Substitutions in an antibody Fv against an Arm DNA-binding domain-containing protein

A helix leucine, with a glutamate one turn away and a lysine next door, was the landmark of this site on the Arm DNA-binding domain-containing protein. All structures and binding effects here were computed, and only experiments could confirm them.

Target: MIELSNRPTRAKRIVVVQLKDKKPEPFRTCPEIYLKYDKEKIGICLNALWNALAKDGCYENKKCKISYQNIEQLKTLVWE

Starting Fv: VH: EVQLQQSGPELVKPGASVKVSCKASGYDFTFDFIYWVKQNHGESLEWIAYIYTYYGKAFYNQKFQGKATVTLDKSSSTAFMHLNSLTSEDSAVYYCARLDDGTLFWGQGTLVTVSA VL: QAVVTQESALTTSPGETVTLTCRSSTGAITDDYLVNWVQEKPDHLFSGLIGVTSRRNPGVPARFSGSLTGDKAVLTITGAQTEDEAIYFCALLKHGYAVFGGGTKLTVL

Backbone model:
Amino acid sequence: MIELSNRPTRAKRIVVVQLKDKKPEPFRTCPEIYLKYDKEKIGICLNALWNALAKDGCYENKKCKISYQNIEQLKTLVWE
Amino acid sequence: EVQLQQSGPELVKPGASVKVSCKASGYDFTFDFIYWVKQNHGESLEWIAYIYTYYGKAFYNQKFQGKATVTLDKSSSTAFMHLNSLTSEDSAVYYCARLDDGTLFWGQGTLVTVSA
Amino acid sequence: QAVVTQESALTTSPGETVTLTCRSSTGAITDDYLVNWVQEKPDHLFSGLIGVTSRRNPGVPARFSGSLTGDKAVLTITGAQTEDEAIYFCALLKHGYAVFGGGTKLTVL
């Protein structure tokens, strides 16, 4: 299965967080998310988020969507 | 290799202001958290503030509100800390530190000496 | 306002295992604190050792490990070396604030 080929490598990736009804926000790595938002705002703790992103490259709950993105593709993302 | 280069030592009089710079080299700091820390004479460390460079959003230690202001110049990949109304209690070494993947990478420090 | 408490000083010998602790006045230190351990060597040389409780910074020797034990954060040096003589700070990094402990002076004799 080639699911991992759909995710950027660690050297070129960033993490994008989109809170419900908000614009997507970039972070360099997952720990940094929790310096701007507490765990309650995100709805998932850091270790669980790492596990989800390692598996699927993306995560979603009622509060947000979080995904690894290629830093070079950031300018082409639709921020709507 | 990311490096943080801080501005040089400052010798200033009471009541003056000082602006310490922290320049990131080796990469664009667009998505960084930059911390500012004071090292007192007794060797203790006090957190002053941190700033998320993408939005320019800063968080301050309440003790330093009104004393310190953190700003950015994104075009030069430089963070700044402005200290106002200096007294001898502000004499210290001031550090910037970058958080990368959850760990801190430290600048070399800036000695500020407030002397009459 | 959290107060972070560390041992003021510890003495060990080369080859021994030493444990430094870090406690918060506000309660147990959990994994949502981005616990950092920082080494200060003479002339104010600061180096980040560990972040996110247990993640070693690149280039940091494997003898340094971090963990949470009970209510506290712990730095363990397994097989201490004479060059490990330094002051070690823990830092709790969280949304909206950060706080440093008072530092532990480690002597290796």
């Amino acid at each position: 299965m080639i699911e991992l080929s759909n995710r950027p490598t660690r050297a070129k990736r960033i993490v994008v967080v989109q809170l419900k009804d908000k614009k997507p926000e970039p972070f360099r790595t997952c720990p940094e998310i929790y310096l701007k938002y507490d765990k309650e705002k995100i709805g998932i703790c850091l270790n669980a988020l790492w596990n989800a992103l390692a598996k699927d490259g993306c995560y979603e709950n009622k509060k947000c969507k979080i995904s690894y993105q290629n830093i070079e593709q950031l300018k082409t993302l639709v921020w709507e | 290799e990311v490096q943080l280069q801080q501005s040089g030592p400052e010798l200033v009089k009471p009541g003056a202001s000082v602006k310490v710079s922290c320049k990131a080299s080796g990469y664009d700091f667009t998505f960084d958290f930059i911390y500012w820390v004071k090292q007192n004479h007794g060797e203790s460390l006090e957190w002053i503030a941190y700033i998320y460079t993408y939005y320019g959003k800063a968080f301050y230690n309440q003790k330093f509100q009104g004393k310190a202001t953190v700003t950015l110049d994104k075009s030069s990949s430089t963070a700044f800390m402005h200290l106002n109304s200096l007294t001898s209690e502000d004499s210290a070494v001031y550090y910037c530190a970058r958080l990368d993947d959850g760990t801190l990478f430290w600048g070399q420090g800036t000695l500020v000496t407030v002397s009459a | 306002q959290a107060v972070v408490t560390q041992e003021s000083a510890l003495t060990t010998s080369p080859g021994e295992t030493v444990t430094l602790t870090c406690r918060s006045s506000t309660g147990a230190i959990t994994d949502d604190y981005l616990v950092n351990w920082v080494q200060e060597k003479p002339d104010h040389l600061f180096s980040g050792l560990i972040g996110v409780t247990s993640r070693r910074n690149p280039g940091v020797p494997a003898r340094f490990s971090g963990s949470l034990t009970g209510d506290k954060a712990v730095l363990t040096i397994t097989g201490a070396q004479t060059e490990d003589e330094a002051i070690y700070f823990c830092a709790l990094l969280k949304h909206g604030y950060a706080v440093f402990g008072g530092g532990t002076k480690l002597t290796v004799l």

Numbering is sequential along each chain. Antibody residues are marked VH or VL, and unmarked residues belong to the target. At the start, both antibody chains surrounded that leucine, Leu35, while VH also covered Pro26, Phe27 and Arg28. Each round was built on the incumbent, the best design up to that point.

Round 1. VL Val35Thr changed a CDR-L1 residue with no steady target contact. The predicted classification was affinity-neutral, so the starting design stayed. Threonine made no steady contact either, which probably explained why its added hydroxyl mattered little.

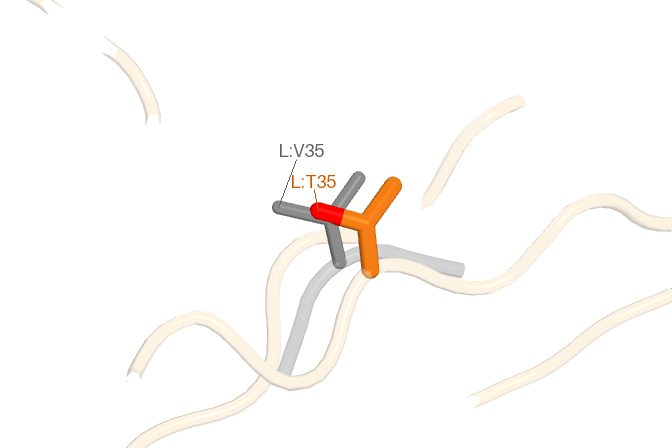
VL Val35Thr, with no target residue near enough to draw; close-ups show the old side chain in gray, the new one in orange and target residues in blue. The close-ups each come from a single predicted structure, whose polar contacts are dashed; the text follows the consensus of the predictions, so the two can differ.

Round 2. VH Tyr52Arg came with VH Asp100Asn. The CDR-H2 tyrosine had packed on Phe27 and hydrogen-bonded to the Pro26 backbone, while the CDR-H3 aspartate only grazed Arg28 and Glu32. One would expect this variant to bind more weakly than the incumbent, and it was dropped. Arginine kept those contacts and added a salt bridge to Glu25, but sat near the positive Lys36, and VH Tyr50 lost Leu35. Asparagine remained peripheral. Repulsion and disturbed packing may have outweighed the new bridge.

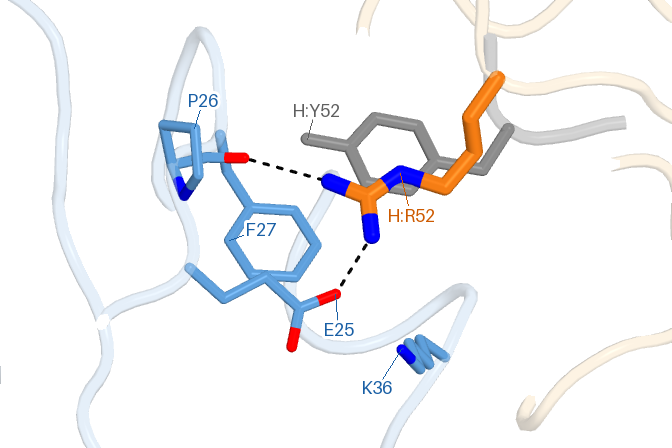
VH Tyr52Arg with Glu25, Pro26, Phe27 and Lys36.

Round 3. VH Asp28Glu and VH Tyr54Phe altered a CDR-H1 residue with a backbone hydrogen bond to Arg28 and a CDR-H2 ring resting on Pro26. I'd call the pair neutral for predicted binding, and the incumbent stayed. Glutamate had no steady contact, while phenylalanine still covered Pro26, suggesting that the hydroxyl was dispensable.

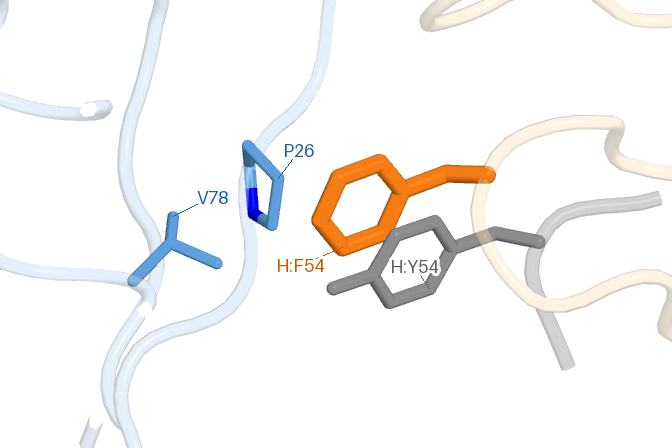
VH Tyr54Phe with Pro26 and Val78.

Round 4. VH Phe31Tyr was paired with VH Gly102His. The CDR-H1 phenylalanine had packed against Pro26, Arg28, Ile71 and Leu74; the CDR-H3 glycine had brushed Thr29, Pro31 and Glu32. The pair was classified as affinity-reducing in the prediction and discarded. Tyrosine retained only Pro26, histidine found no steady partner, and VH Tyr35 and VH Leu99 came off Leu35. A hydroxyl may have suited that largely greasy patch poorly, though either substitution could have been responsible.

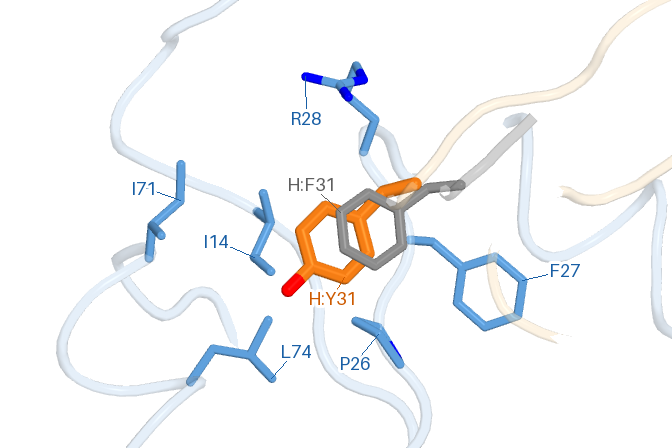
VH Phe31Tyr with Ile14, Pro26, Phe27, Arg28, Ile71 and Leu74.

Round 5. VH Tyr52Arg again replaced the ring on Phe27, now alongside VL Asp31Ser, at a CDR-L1 residue hydrogen-bonded to Asn47. Weaker binding was expected of this variant, so the incumbent held. Serine barely reached Leu46 and Asn47. Arginine again bridged to Glu25 close to Lys36, and both VH Tyr35 and VH Tyr50 lost Leu35. The repeated pattern cast suspicion on arginine without isolating it.

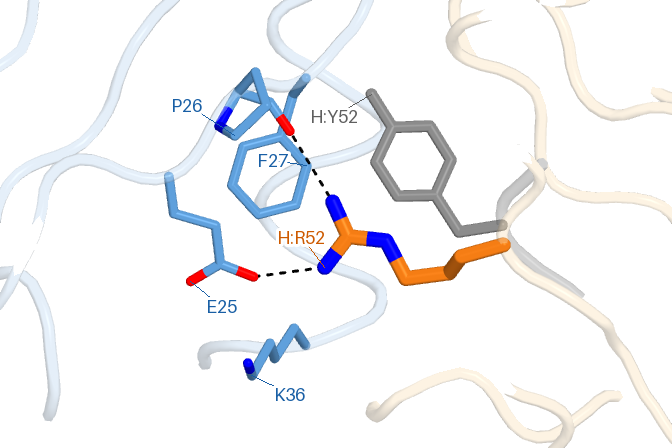
VH Tyr52Arg with Glu25, Pro26, Phe27 and Lys36, the old binder laid onto the new pose.

Round 6. VH Tyr55Asn shortened a CDR-H2 side chain that had hydrogen-bonded to Glu25 and packed on Glu25 and Lys36. I'd call it a winner for predicted binding, and it became the incumbent. Asparagine kept the hydrogen bond, while VH Lys57 and VH Phe59 now packed on Lys36. Removing the large ring perhaps let these neighbors settle, although VH Asp28 lost its bond to Arg28 and VH Tyr35 left Leu35.

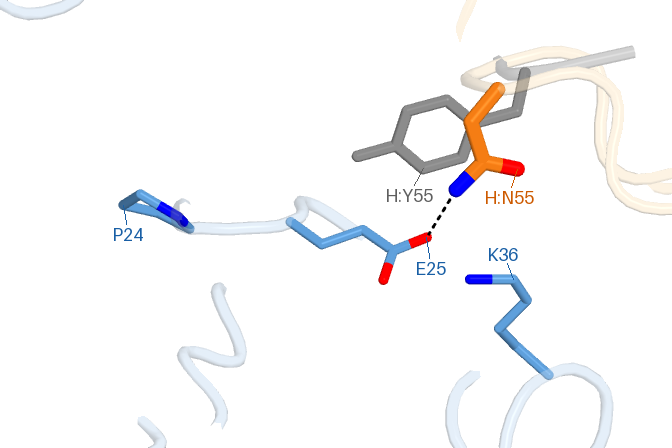
VH Tyr55Asn with Pro24, Glu25 and Lys36.

Round 7. VH Phe33His and VL Asp31Val replaced a CDR-H1 ring touching Phe27, Glu32 and Leu35, and the aspartate bonded to Asn47. The computed classification was affinity-reducing, and neither was kept. Histidine held Glu32 and Leu35, but both it and VH Tyr52 were now off Phe27. Valine traded the hydrogen bond for packing on Leu46. Uncovering Phe27 or losing that bond could have been the cost.

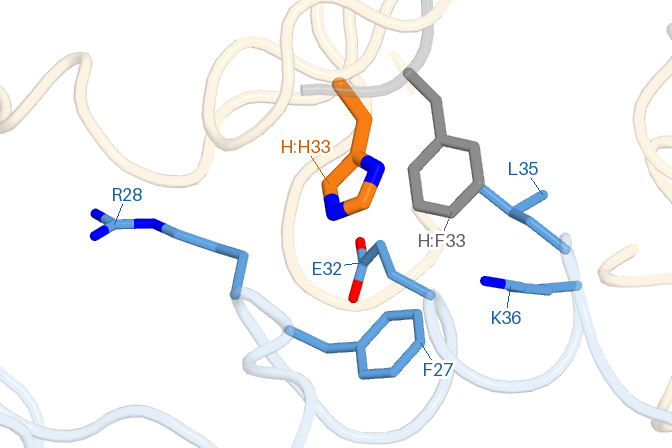
VH Phe33His with Phe27, Arg28, Glu32, Leu35 and Lys36.

Round 8. VH Phe33Leu changed the same ring, together with VH Leu99Asn at a CDR-H3 residue packed on Glu32. One would expect this variant to bind far more weakly, and it was rejected. The pose shifted, both new side chains barely touched the target, and VH Tyr50 lost Leu35. Shrinking one central hydrophobic residue while making another polar probably left the helix poorly supported.

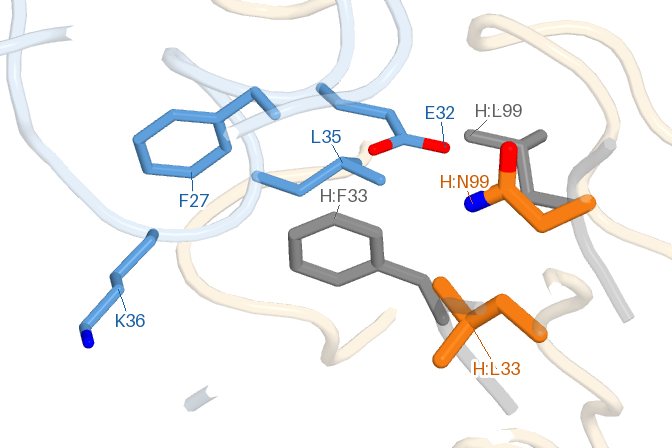
VH Phe33Leu and VH Leu99Asn with Phe27, Glu32, Leu35 and Lys36.

Round 9. VH Tyr54Phe was combined with VH Gly102Met. The tyrosine had packed on Glu25 and Pro26, and the glycine had a backbone hydrogen bond to Glu32. I'd call this pair a loser for predicted binding, leaving the incumbent in place. Phenylalanine touched Pro26 and Trp79; methionine packed on Thr29 and Pro31 but lacked the bond. Since round 3 had tolerated the phenylalanine, methionine seemed the likelier cause.

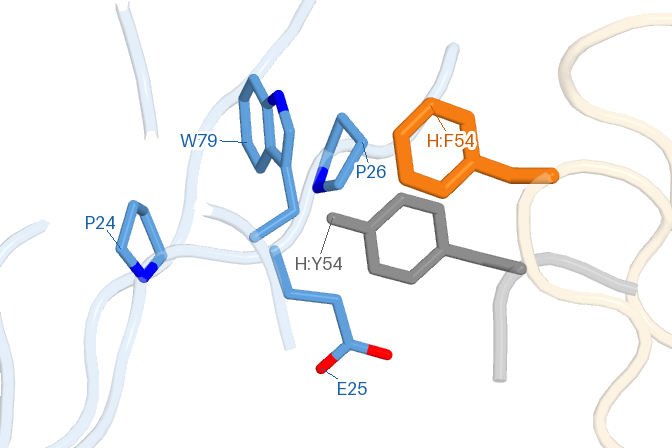
VH Tyr54Phe with Pro24, Glu25, Pro26 and Trp79.

Round 10. VH Thr53Val and VH Lys57Glu both lay in CDR-H2, where the threonine had no steady contact and the lysine rested against Lys36. The predicted classification was affinity-enhancing, and both were carried forward. Glutamate formed a salt bridge with Lys36, valine stayed off the target, and VH Tyr35 regained Leu35. Replacing a like charge with an opposite one was the plausible reason, though valine could have helped indirectly.

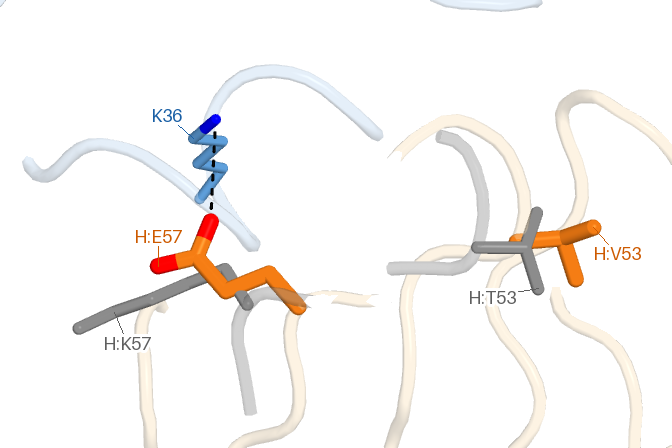
VH Lys57Glu and VH Thr53Val with Lys36.

Round 11. VH Tyr54Pro and VH Leu99Tyr changed residues packing on Pro26 and on Glu32 and Leu35, respectively. One would expect binding about as tight as that of the incumbent, which stayed. Both replacements kept the same partners, suggesting that these positions accepted different shapes that still offered nonpolar surface.

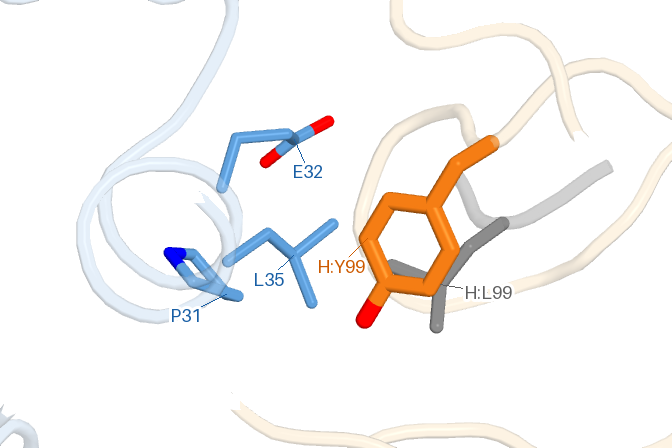
VH Leu99Tyr with Pro31, Glu32 and Leu35.

Round 12. VH Asn55His and VH Phe59Leu replaced the hydrogen-bond partner of Glu25 and a CDR-H2 ring that now only skimmed Leu35 and Lys36. I'd call the pair neutral for modelled binding, and it was not adopted. Histidine bonded to both Glu25 and Lys36, while leucine grazed Leu35. The extra bond may have gained little in competition with water.

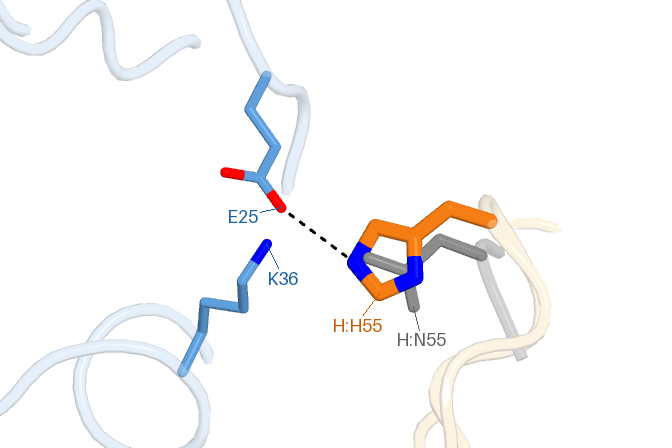
VH Asn55His with Glu25 and Lys36.

Round 13. VH Phe33Ile and VH Gly102Ile altered the ring on Phe27, Glu32 and Leu35, and the glycine bonded to Glu32. The prediction classified this as strongly affinity-reducing, and it was discarded. The pose moved, VH Ile33 touched only Glu32, and VH Ile102 had no steady contact. VH Tyr52 lost its Pro26 bond and VH Tyr35 left Leu35. A branched side chain may have distorted CDR-H3, but the two effects could not be separated.

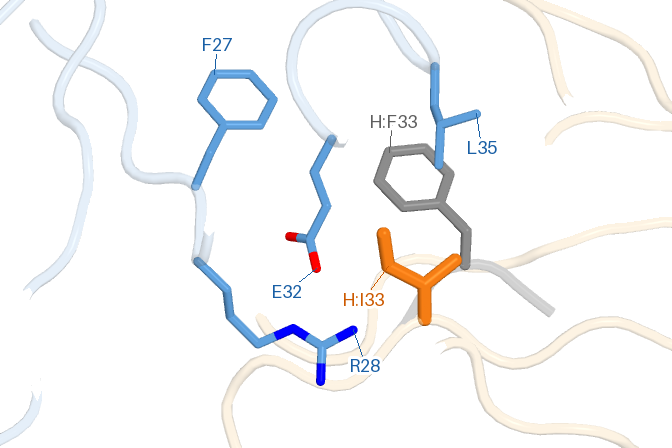
VH Phe33Ile with Phe27, Arg28, Glu32 and Leu35.

Round 14. VL Asp32Glu lengthened a CDR-L1 side chain salt-bridged to Lys39. The variant was expected to bind about as tightly as the incumbent, which remained. Glutamate made no steady contact, so the bridge apparently contributed little.

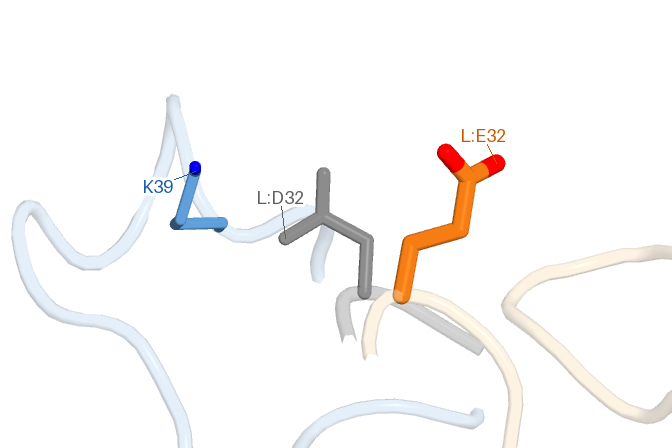
VL Asp32Glu with Lys39.

Round 15. VH Glu57Tyr and VH Gly102Arg replaced the salt-bridge partner of Lys36 and the glycine bonded to Glu32. I'd call them neutral for predicted binding, and neither was kept. Tyrosine packed on Lys36, arginine had no steady contact, and VH Asp100 no longer sat near the like-charged Glu32. These changes may have offset the lost bonds. Evidently neither the bridge nor the glycine was indispensable.

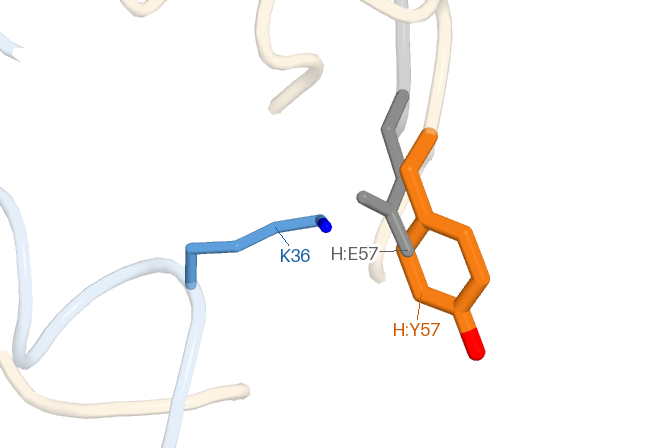
VH Glu57Tyr with Lys36.

Round 16. VH Phe33Val came with VH Tyr52Phe. The former ring had touched Phe27, Glu32 and Leu35; the latter had packed on Phe27 and bonded to the Pro26 backbone. The computed classification was affinity-enhancing, and the pair entered the incumbent. Valine touched only Glu32, while VH Phe52 spanned Phe27, Leu35 and Lys36. VH Asp28 gained a salt bridge to Lys75 and VH Tyr54 reached Trp79, though VH Asn55 lost Glu25. Perhaps the new ring took over space vacated at VH position 33, whose earlier replacements had all been made beside tyrosine.

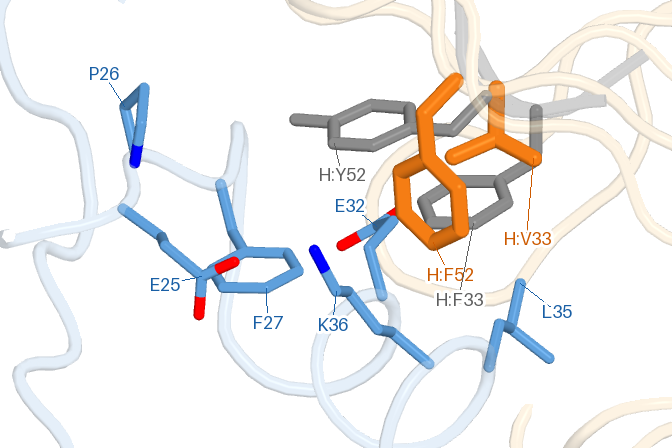
VH Tyr52Phe and VH Phe33Val with Glu25, Pro26, Phe27, Glu32, Leu35 and Lys36.

The best design overall carried VH Phe33Val, Tyr52Phe, Thr53Val, Tyr55Asn and Lys57Glu, with VL unchanged. It was predicted to bind far better than the start, with a confidently modelled interface.

Final Fv: VH: EVQLQQSGPELVKPGASVKVSCKASGYDFTFDVIYWVKQNHGESLEWIAYIFVYNGEAFYNQKFQGKATVTLDKSSSTAFMHLNSLTSEDSAVYYCARLDDGTLFWGQGTLVTVSA VL: QAVVTQESALTTSPGETVTLTCRSSTGAITDDYLVNWVQEKPDHLFSGLIGVTSRRNPGVPARFSGSLTGDKAVLTITGAQTEDEAIYFCALLKHGYAVFGGGTKLTVL

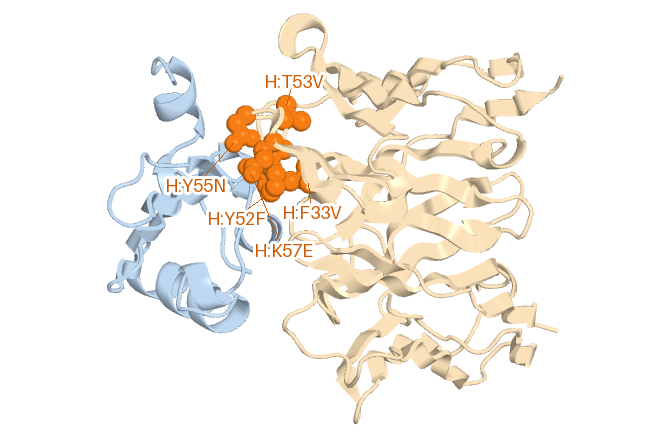
The final complex, with the target in pale blue, the binder in pale orange and side chains differing from the start as orange spheres.

For this target, the predictions favored nonpolar cover over Phe27 and Leu35, supplied by VH Phe52 with VH Tyr35, VH Tyr50, VH Leu99 and VL Leu34 around the leucine. Valine at VH position 33 was favored only alongside that phenylalanine. VH Phe31 covered Pro26 and Ile71, and VL Val52 covered Pro31 and Trp50. Near Lys36, a compact polar side chain at VH position 55 and glutamate or tyrosine at VH position 57 fared well. VH Asp101 paired with Arg10 and VL His95 held the backbone around Tyr34, though neither was varied.

The predictions argued against positive charge beside Lys36, and against pairs that put tyrosine at VH position 31, put asparagine at VH position 99 or removed VL Asp31. Glycine remained the safest choice at VH position 102, where only the arginine variant broke even. Those warnings all came from paired substitutions, so they applied most firmly to the combinations tried.